Fitting a nanobody to the prophage CP4-57 integrase

The surface we are looking at belongs to the prophage CP4-57 integrase from Haemophilus. It is mostly helix, bordered by a loop and a short strand, and it mixes hydrophobic side chains with lysines, acids and glutamines. We follow a ranked series of nanobody variants that cover it. Every structure and effect here is a prediction, and none rests on a binding measurement.

The target, which may be one domain of the protein: MARDFSKKFTDSYIHGIKPTDKEQLFSDRDNLYLLVKPTGAKIWRFIYTHPTTKKRIKKSFGNYPSIPLAFARDKARIWRGLLAQNIDPAEEECMQQEEKRRNL

The starting nanobody: QLQLVESGGGLVQPGGSLRLSCEASGFTFSRYFMGWYRQAPGKQRELVAFITPGGDTTYADSVKGRFTISRDNAKNTVYLQMNSLRPEDTAIYYCAALSTPSPGNDMYWGKGTPVTVSS

The predicted pose of the binder on its target:
């Protein structure tokens, strides 16, 4: 069955999303979402299930358009790859940042 | 150590052109997403143009067809060619670098180069 590609994020599509009096959440791919606040703020979210604790985790990747779609998608793809290996991507990022600090 | 140095700003008449350059040092330039942002007085900093490590580009609607972003990885330099300039393009223009594996808000900024479009 063919999928409807009109739902894929583009900059034109995202720019056209109007805020309402309630928060709106739009899905892309690789666990990437765009949260649209009533203020008009558009926030990248990565939403996933922790591989061990099974808790639902929501992480911000920053605001659109300051953080462009291409960058948000690249990060989501990397994070989803870690989840496929049963690695929590937020913990992995924190460990890599700590190791970087120690090696300075 | 990570440094972004913009140049090429100045005063120009409406309809004119400017070419901005941003030289980068202290990081592996070819792996970074690079962008130009601008901030007019009293306004928030906004994305103007953005280029991926692979060379794909994105433009703000207000500059499409007039501005061109490019990169030269051999020179660690990103450019913004600005044609058909208008008074509303007046702003301080900032070069930015975003690390590919870095989580959200890890943006590195240059000092900015002012552009004034005025008769």
């Amino acid at each position: 069955m063919a999928r409807d590609f009109s739902k894929k994020f583009t900059d034109s599509y995202i720019h056209g999303i109007k805020p309402t009096d309630k928060e709106q959440l739009f899905s892309d791919r690789d666990n990437l979402y765009l949260l649209v606040k009533p203020t008009g703020a558009k926030i990248w979210r990565f939403i996933y299930t922790h591989p061990t604790t099974k808790k639902r985790i929501k992480k911000s990747f920053g605001n659109y358009p300051s953080i462009p779609l291409a960058f948000a998608r690249d990060k989501a793809r990397i994070w989803r790859g870690l989840l496929a290996q049963n690695i929590d991507p937020a913990e992995e990022e924190c460990m890599q940042q700590e190791e970087k600090r120690r090696n300075l | 150590q990570l440094q972004l140095v913009e140049s090429g700003g100045g005063l120009v008449q409406p309809g004119g052109s400017l070419r901005l350059s941003c030289e980068a040092s202290g990081f592996t330039f070819s792996r970074y997403f690079m962008g130009w942002y601008r901030q007019a007085p009293g306004k928030q900093r906004e994305l103007v143009a953005f280029i991926t490590p692979g060379g794909d580009t994105t433009y703000a609607d207000s500059v499409k067809g007039r501005f061109t972003i490019s990169r030269d990885n051999a020179k660690n330099t990103v450019y913004l060619q600005m044609n058909s300039l208008r008074p509303e393009d007046t702003a301080i223009y900032y070069c930015a670098a975003l690390s590919t594996p870095s989580p959200g808000n890890d943006m590195y900024w240059g000092k900015g180069t002012p552009v004034t479009v005025s008769s």

Numbering runs sequentially along each chain, with no antibody scheme. At the start, the binder's F33 in CDR1, F50 in CDR2 and L98 in CDR3 gather around target F71. Framework Y37 hydrogen-bonds to the backbone of target S66, and P103 in CDR3 rests on target E93. Each design is built from the best so far, the current lead, and compared with it. Mutations are always in the binder, and they carry forward only when a design takes the lead.

We begin in CDR3 with G104->S, and predicted affinity stays about the same. The glycine only grazes target K75, and the serine adds equally faint contacts with E93 and Q97. Binder L47 also settles against target P68, but the starting design remains the current lead.

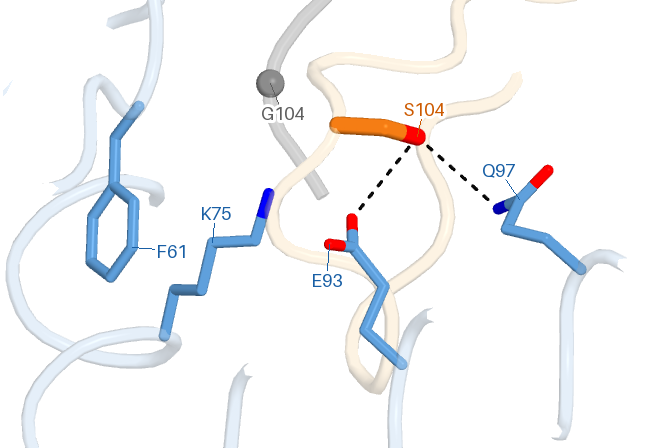
G104->S near target F61, K75, E93 and Q97, with the old residue in gray, the new one in orange and the target's residues in blue. These views use one predicted model apiece and draw its polar contacts as dashes; the text counts only contacts that most of the models share.

In CDR2, F50->V gives neither a predicted gain nor a loss. The phenylalanine lies against target P68 and F71, while the shorter valine reaches only P68. Binder L98 now touches P68 too, which may make up for the missing ring. We keep F50.

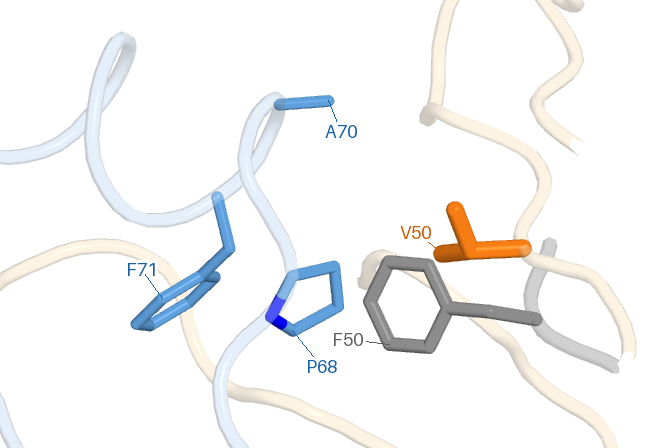
F50->V with target P68, A70 and F71.

The next design carries P103->V in CDR3 and is predicted to bind about as well as the current lead. The proline's packing against target E93 gives way to glancing contacts with Q96, Q97 and K100, while binder P101 picks up target K75. The loop seems to trade one modest contact for another.

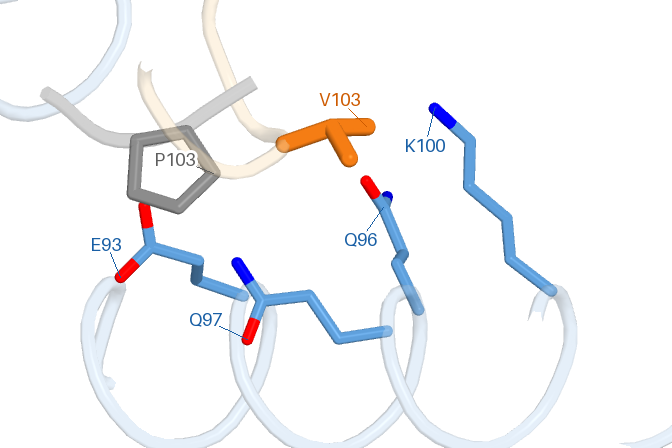
P103->V with target E93, Q96, Q97 and K100, the old binder laid onto the new pose.

With G104->A, one residue along, predicted affinity holds steady. Alanine brushes target K75, as glycine does, and also skims E93, Q96, Q97 and K100. Like serine, it seems to fit without gripping anything.

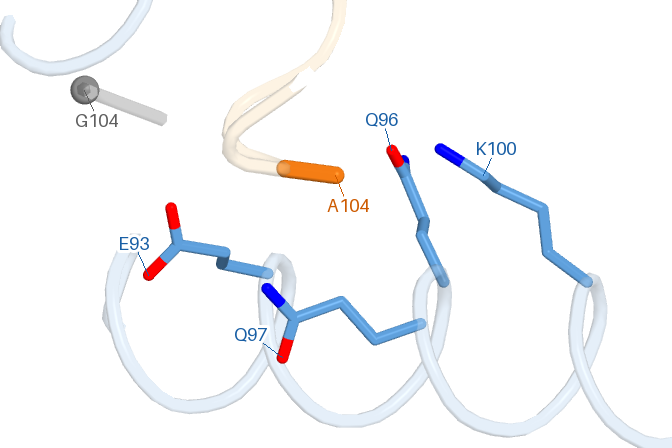
G104->A with target E93, Q96, Q97 and K100, the old binder superimposed on the new pose.

Now we pair F33->Y in CDR1 with P53->K in CDR2, and predicted binding is essentially unchanged. F33 lies against target A70, F71 and D74. Tyrosine gives up A70, keeps the others, and hydrogen-bonds to D74. P53 has no lasting contact, and the lysine only just reaches D74. A new hydrogen bond need not pay off, since its partners must give up bonds to water, though here we cannot separate the two mutations.

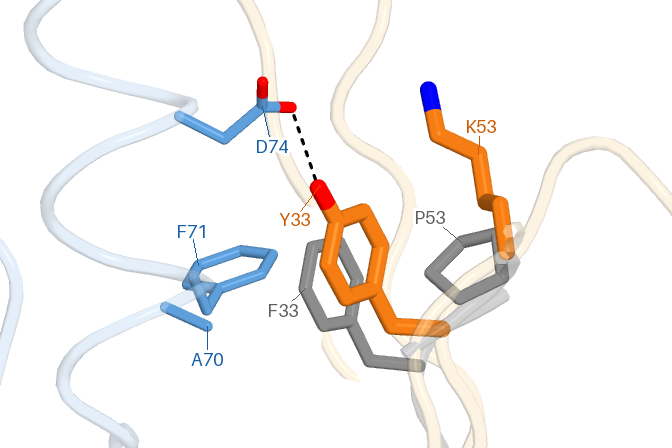
F33->Y and P53->K with target A70, F71 and D74.

Next we pair F33->Y with T100->I in CDR3, and predicted affinity rises. The tyrosine again bonds to target D74. Where threonine merely skims target F71, D74 and I78, isoleucine packs against them and against K75. Binder P101 and P103 also come to rest on target Q96 and Q97, respectively. A larger nonpolar side chain plausibly suits this patch, where even the lysine offers a hydrocarbon stem. Still, T100->I is not tested alone, so the credit goes to the pair, and both enter the current lead.

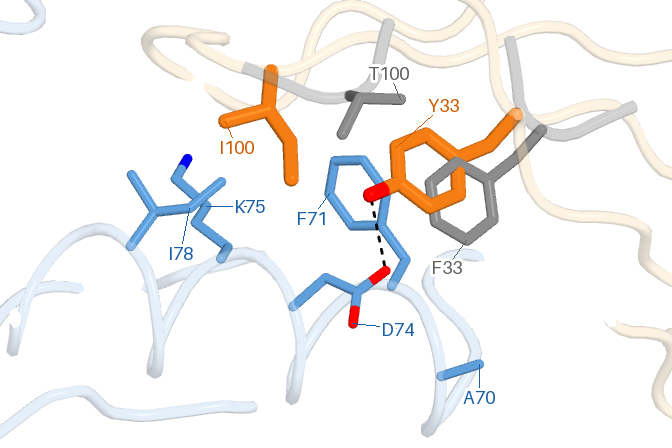
T100->I and F33->Y with target A70, F71, D74, K75 and I78.

Changing two CDR3 neighbors, P101->T and S102->Q, brings a predicted loss. P101 sits against target E93 and Q96, which threonine hardly reaches. The backbone of S102 hydrogen-bonds to E93, whereas glutamine has only loose contact with target K75, E93 and K100. The loop appears less well seated, and either mutation could be responsible.

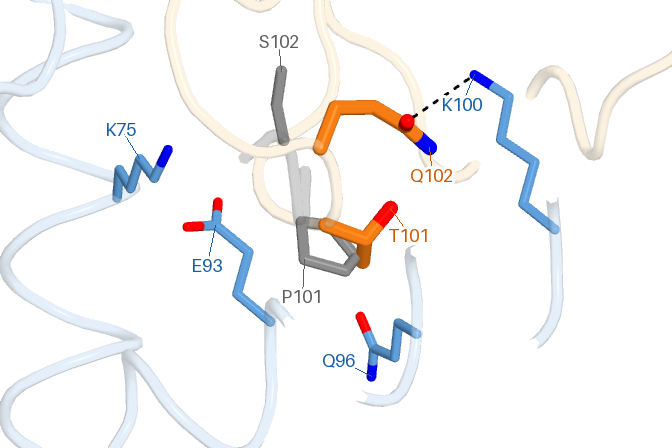
P101->T and S102->Q with target K75, E93, Q96 and K100.

Back in CDR1, the Y33->R design is predicted to bind far worse. Tyrosine lies against target F71 and D74 and bonds to the acid. Arginine might look like a natural partner for D74, but the variant cannot be placed reliably on the target, so we have no new contacts to read. A reasonable inference is that this position needs an aromatic ring. Y33 stays.

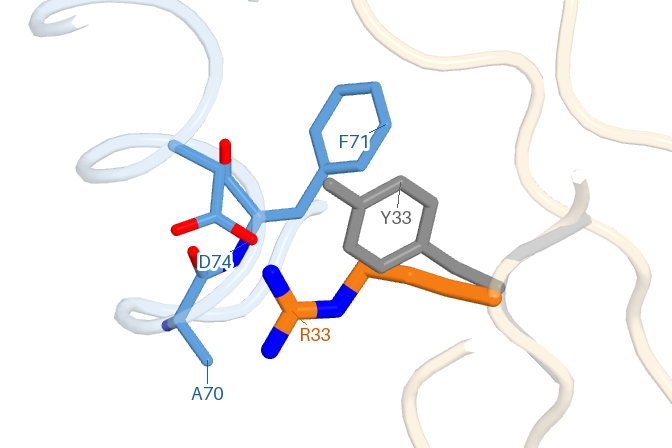
Y33->R with target A70, F71 and D74, the variant laid onto the earlier design's pose.

In CDR3, P103->N leaves predicted affinity about where it is. In the current lead the proline leans on target Q97, while asparagine makes only a faint contact with K75. That packing on Q97 appears dispensable.

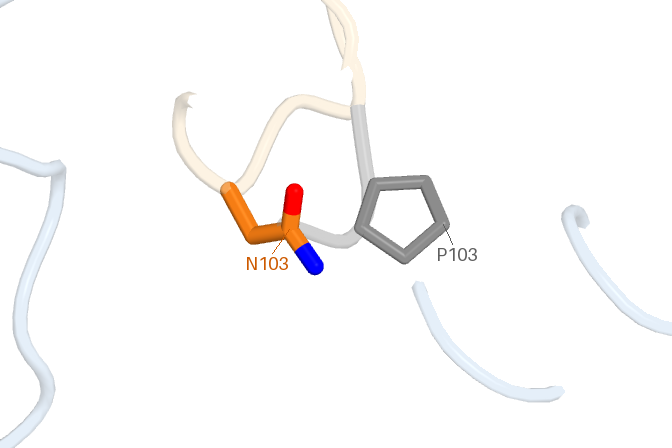
P103->N, the old binder laid onto the new pose, with no target residue close enough to draw.

At the same position, P103->T also makes no real difference to predicted binding. Threonine lets go of target Q97 and just grazes E93. The loop apparently does not depend on proline's rigidity here, but with nothing gained, P103 remains.

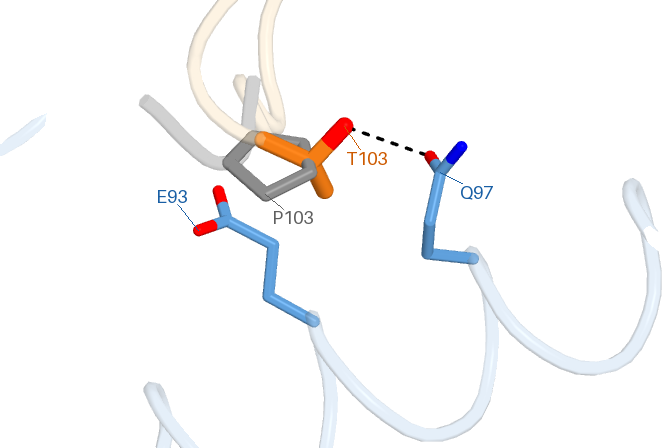
P103->T with target E93 and Q97.

The mutation I100->L swaps one isomer for another in CDR3, and it yields a predicted gain. Both side chains pack against target F71, D74, K75 and I78, but the binder shifts its pose. Its Y37 gains a hydrogen bond to the backbone of target P65, and the backbones of its S102 and P103 bond to target Q96 and W79, respectively. Meanwhile P101 eases off Q96, and P103 off Q97. Leucine branches one carbon farther from the backbone, which may let the loop settle more comfortably. L100 joins the current lead.

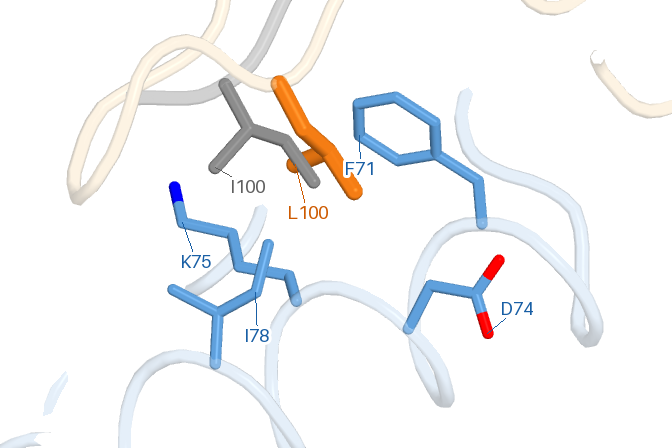
I100->L with target F71, D74, K75 and I78.

With G104->K in CDR3, predicted affinity falls. Glycine lightly touches target K75, E93 and Q96, but lysine finds no stable partner. Binder L100 also loses target I78, and the hydrogen bonds from binder D61 to target S12 and from the S102 backbone to target Q96 disappear. Since serine and alanine are tolerated in the starting design, the trouble may be lysine's length, or its positive charge near K75.

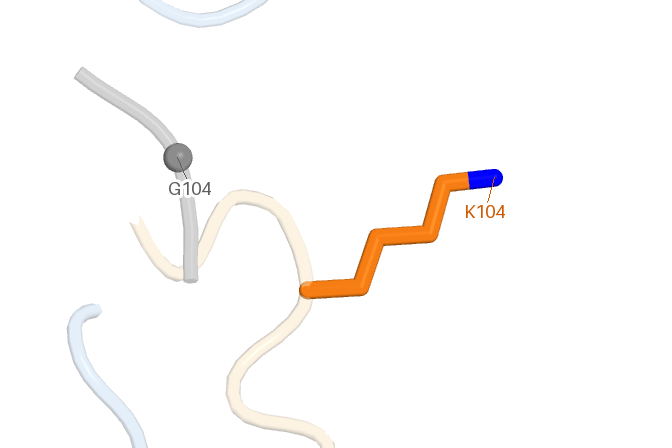
G104->K, the old binder laid onto the new pose, with no target residue near enough to show.

The next design combines Y33->F in CDR1 with G104->R in CDR3, and the predicted loss is large. Phenylalanine lacks the hydroxyl that bonds to target D74, and arginine puts a long cation where glycine sits close to target K75. No trustworthy pose emerges, so contacts cannot apportion the blame. The lysine result makes arginine a suspect, but both mutations may contribute.

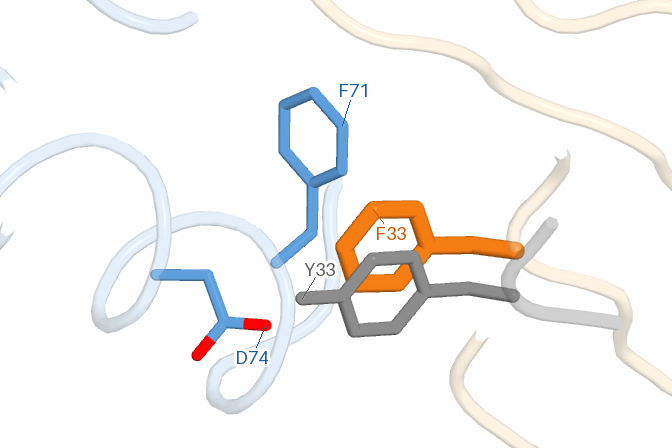
Y33->F with target F71 and D74.

Now comes P101->W in CDR3, and this design is predicted to bind better. By this stage the proline scarcely reaches target Q96. Tryptophan spreads across I78, L82, E92, E93 and Q96, and its backbone hydrogen-bonds to Q97. The broad indole probably helps by covering helical surface that proline cannot reach.

The pose shifts as well. The backbone of binder L100 bonds to target K75, P103 returns to target Q97, and N105 bonds to the backbone of target F61. In exchange, binder Y37 and D61 lose their bonds to target P65 and S12, and F50 leaves target A70. We carry W101 forward.

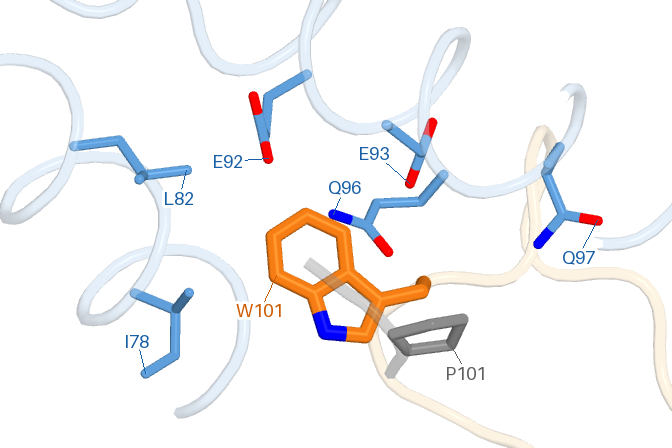
P101->W with target I78, L82, E92, E93, Q96 and Q97, the old binder laid onto the new pose.

At that same position we try W101->H, and predicted affinity falls. In place of tryptophan's broad footprint, histidine only brushes target Q96 and K100. Binder L98 gains target I67, but the L100 backbone loses its bond to K75. A smaller, more polar ring seems unable to span this surface, so tryptophan stays.

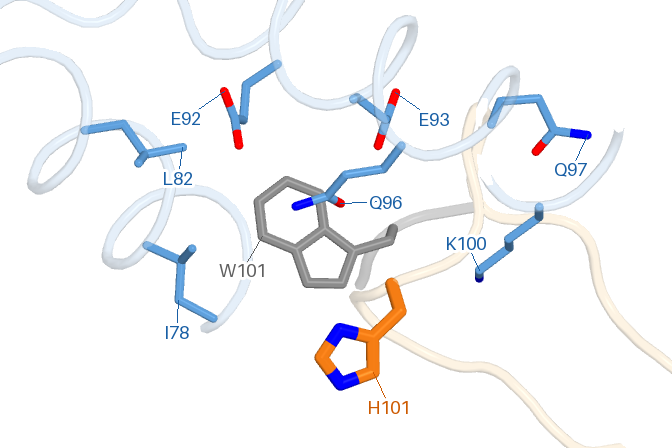
W101->H with target I78, L82, E92, E93, Q96, Q97 and K100.

We revisit P103->V, now in the altered CDR3, and predicted affinity is again level. This time valine packs against target E93 and Q97 just as proline does. The backbone of binder S102 gains a bond to target K75, without an evident benefit, and the current lead stands.

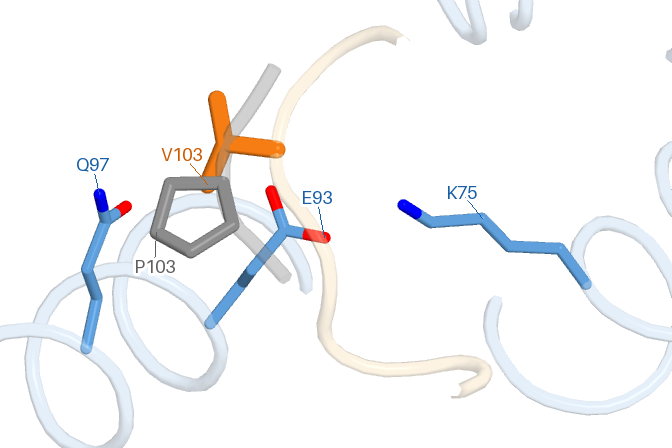
P103->V with target K75, E93 and Q97.

In CDR2, F50->W makes predicted affinity fall sharply. Tryptophan keeps target P68 and adds a hydrogen bond to the backbone of S66, but loses F71. Elsewhere, binder L47 comes off P68, W101 comes off target E92, and the L100 backbone releases target K75. Valine also loses F71, at no clear cost in the starting design, so the likelier problem is extra bulk unsettling the wider interface.

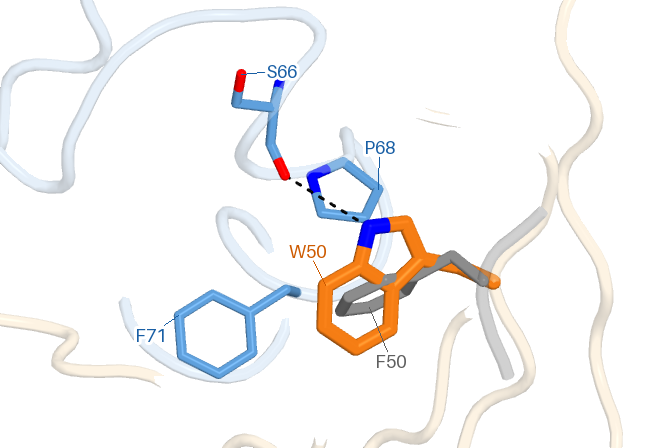
F50->W with target S66, P68 and F71.

The design with S102->G in CDR3 is predicted to bind worse. Serine touches target K75, E93 and Q97 only lightly, and glycine actually forms backbone hydrogen bonds to K75 and E93. Farther along, however, binder N105 loses its packing and hydrogen bond with target F61, along with its bond to K75. Glycine's flexibility may let the loop rearrange at the expense of those contacts. We keep S102.

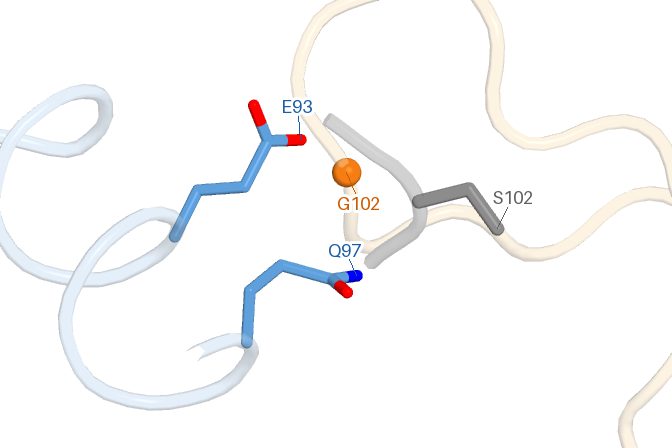
S102->G with target E93 and Q97.

Also in CDR3, N105->S produces a predicted gain. Asparagine bonds to the backbone of target F61 and to K75, and lies against F61 and F71. Serine keeps the bond and the packing with F61, gives up F71 and K75, and picks up I67. Target K75 now bonds to the backbone of binder S102. The shorter polar side chain may fit more neatly beside the strand, and this design becomes the current lead.

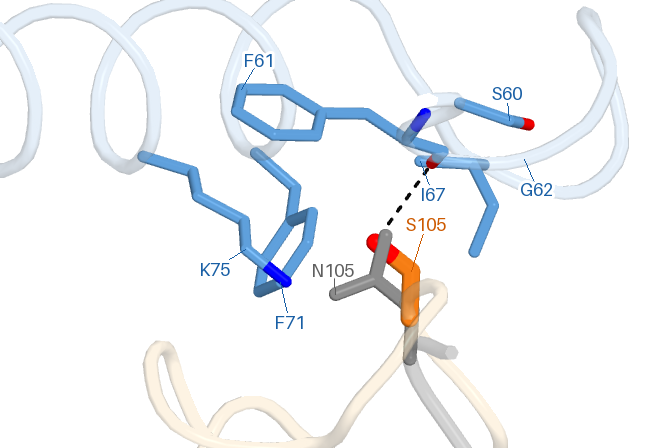
N105->S with target S60, F61, G62, I67, F71 and K75.

That design is the best of the series. It differs from the start by F33->Y, T100->L, P101->W and N105->S, and it is predicted to bind far better, with a confidently modelled interface.

Its sequence: QLQLVESGGGLVQPGGSLRLSCEASGFTFSRYYMGWYRQAPGKQRELVAFITPGGDTTYADSVKGRFTISRDNAKNTVYLQMNSLRPEDTAIYYCAALSLWSPGSDMYWGKGTPVTVSS

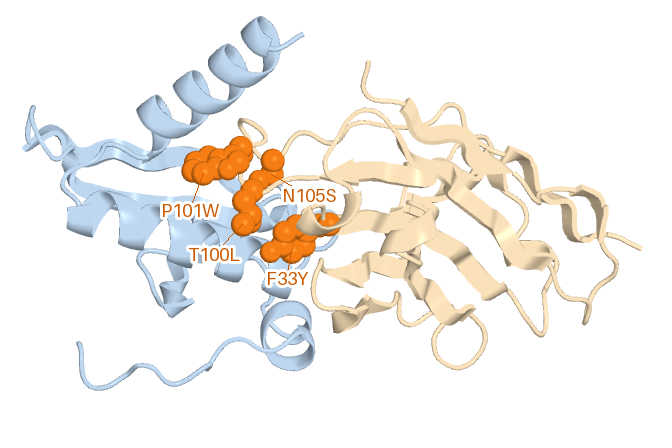
The whole final complex, with the target in pale blue, the binder in pale orange and the side chains that differ from the start as orange spheres.

So what does this target want from a binder? The predictions favor a hydrophobic cluster around target F71, supplied by binder Y33, F50, L98 and L100. At 33 they favor an aromatic ring, with tyrosine also bonding to target D74, although its advantage over phenylalanine is never isolated. At 100 they favor a nonpolar side chain, leucine over isoleucine. At 101 they favor tryptophan's large ring across target L82, E92, E93 and Q96, and at 105 a small polar residue that can bond to the backbone of target F61.

Around these, binder Y37 and L47 hold target S66 and P68, Y32 bonds to target K100, and the S102 backbone bonds to target K75. Position 103 is permissive, accepting valine, asparagine or threonine with little predicted change, and 104 is best kept small.

The predictions argue against arginine at 33, tryptophan at 50, histidine at 101, glycine at 102 and long, positively charged side chains at 104. They also favor judging a mutation across the whole interface, because a new local hydrogen bond can come with the loss of contacts elsewhere.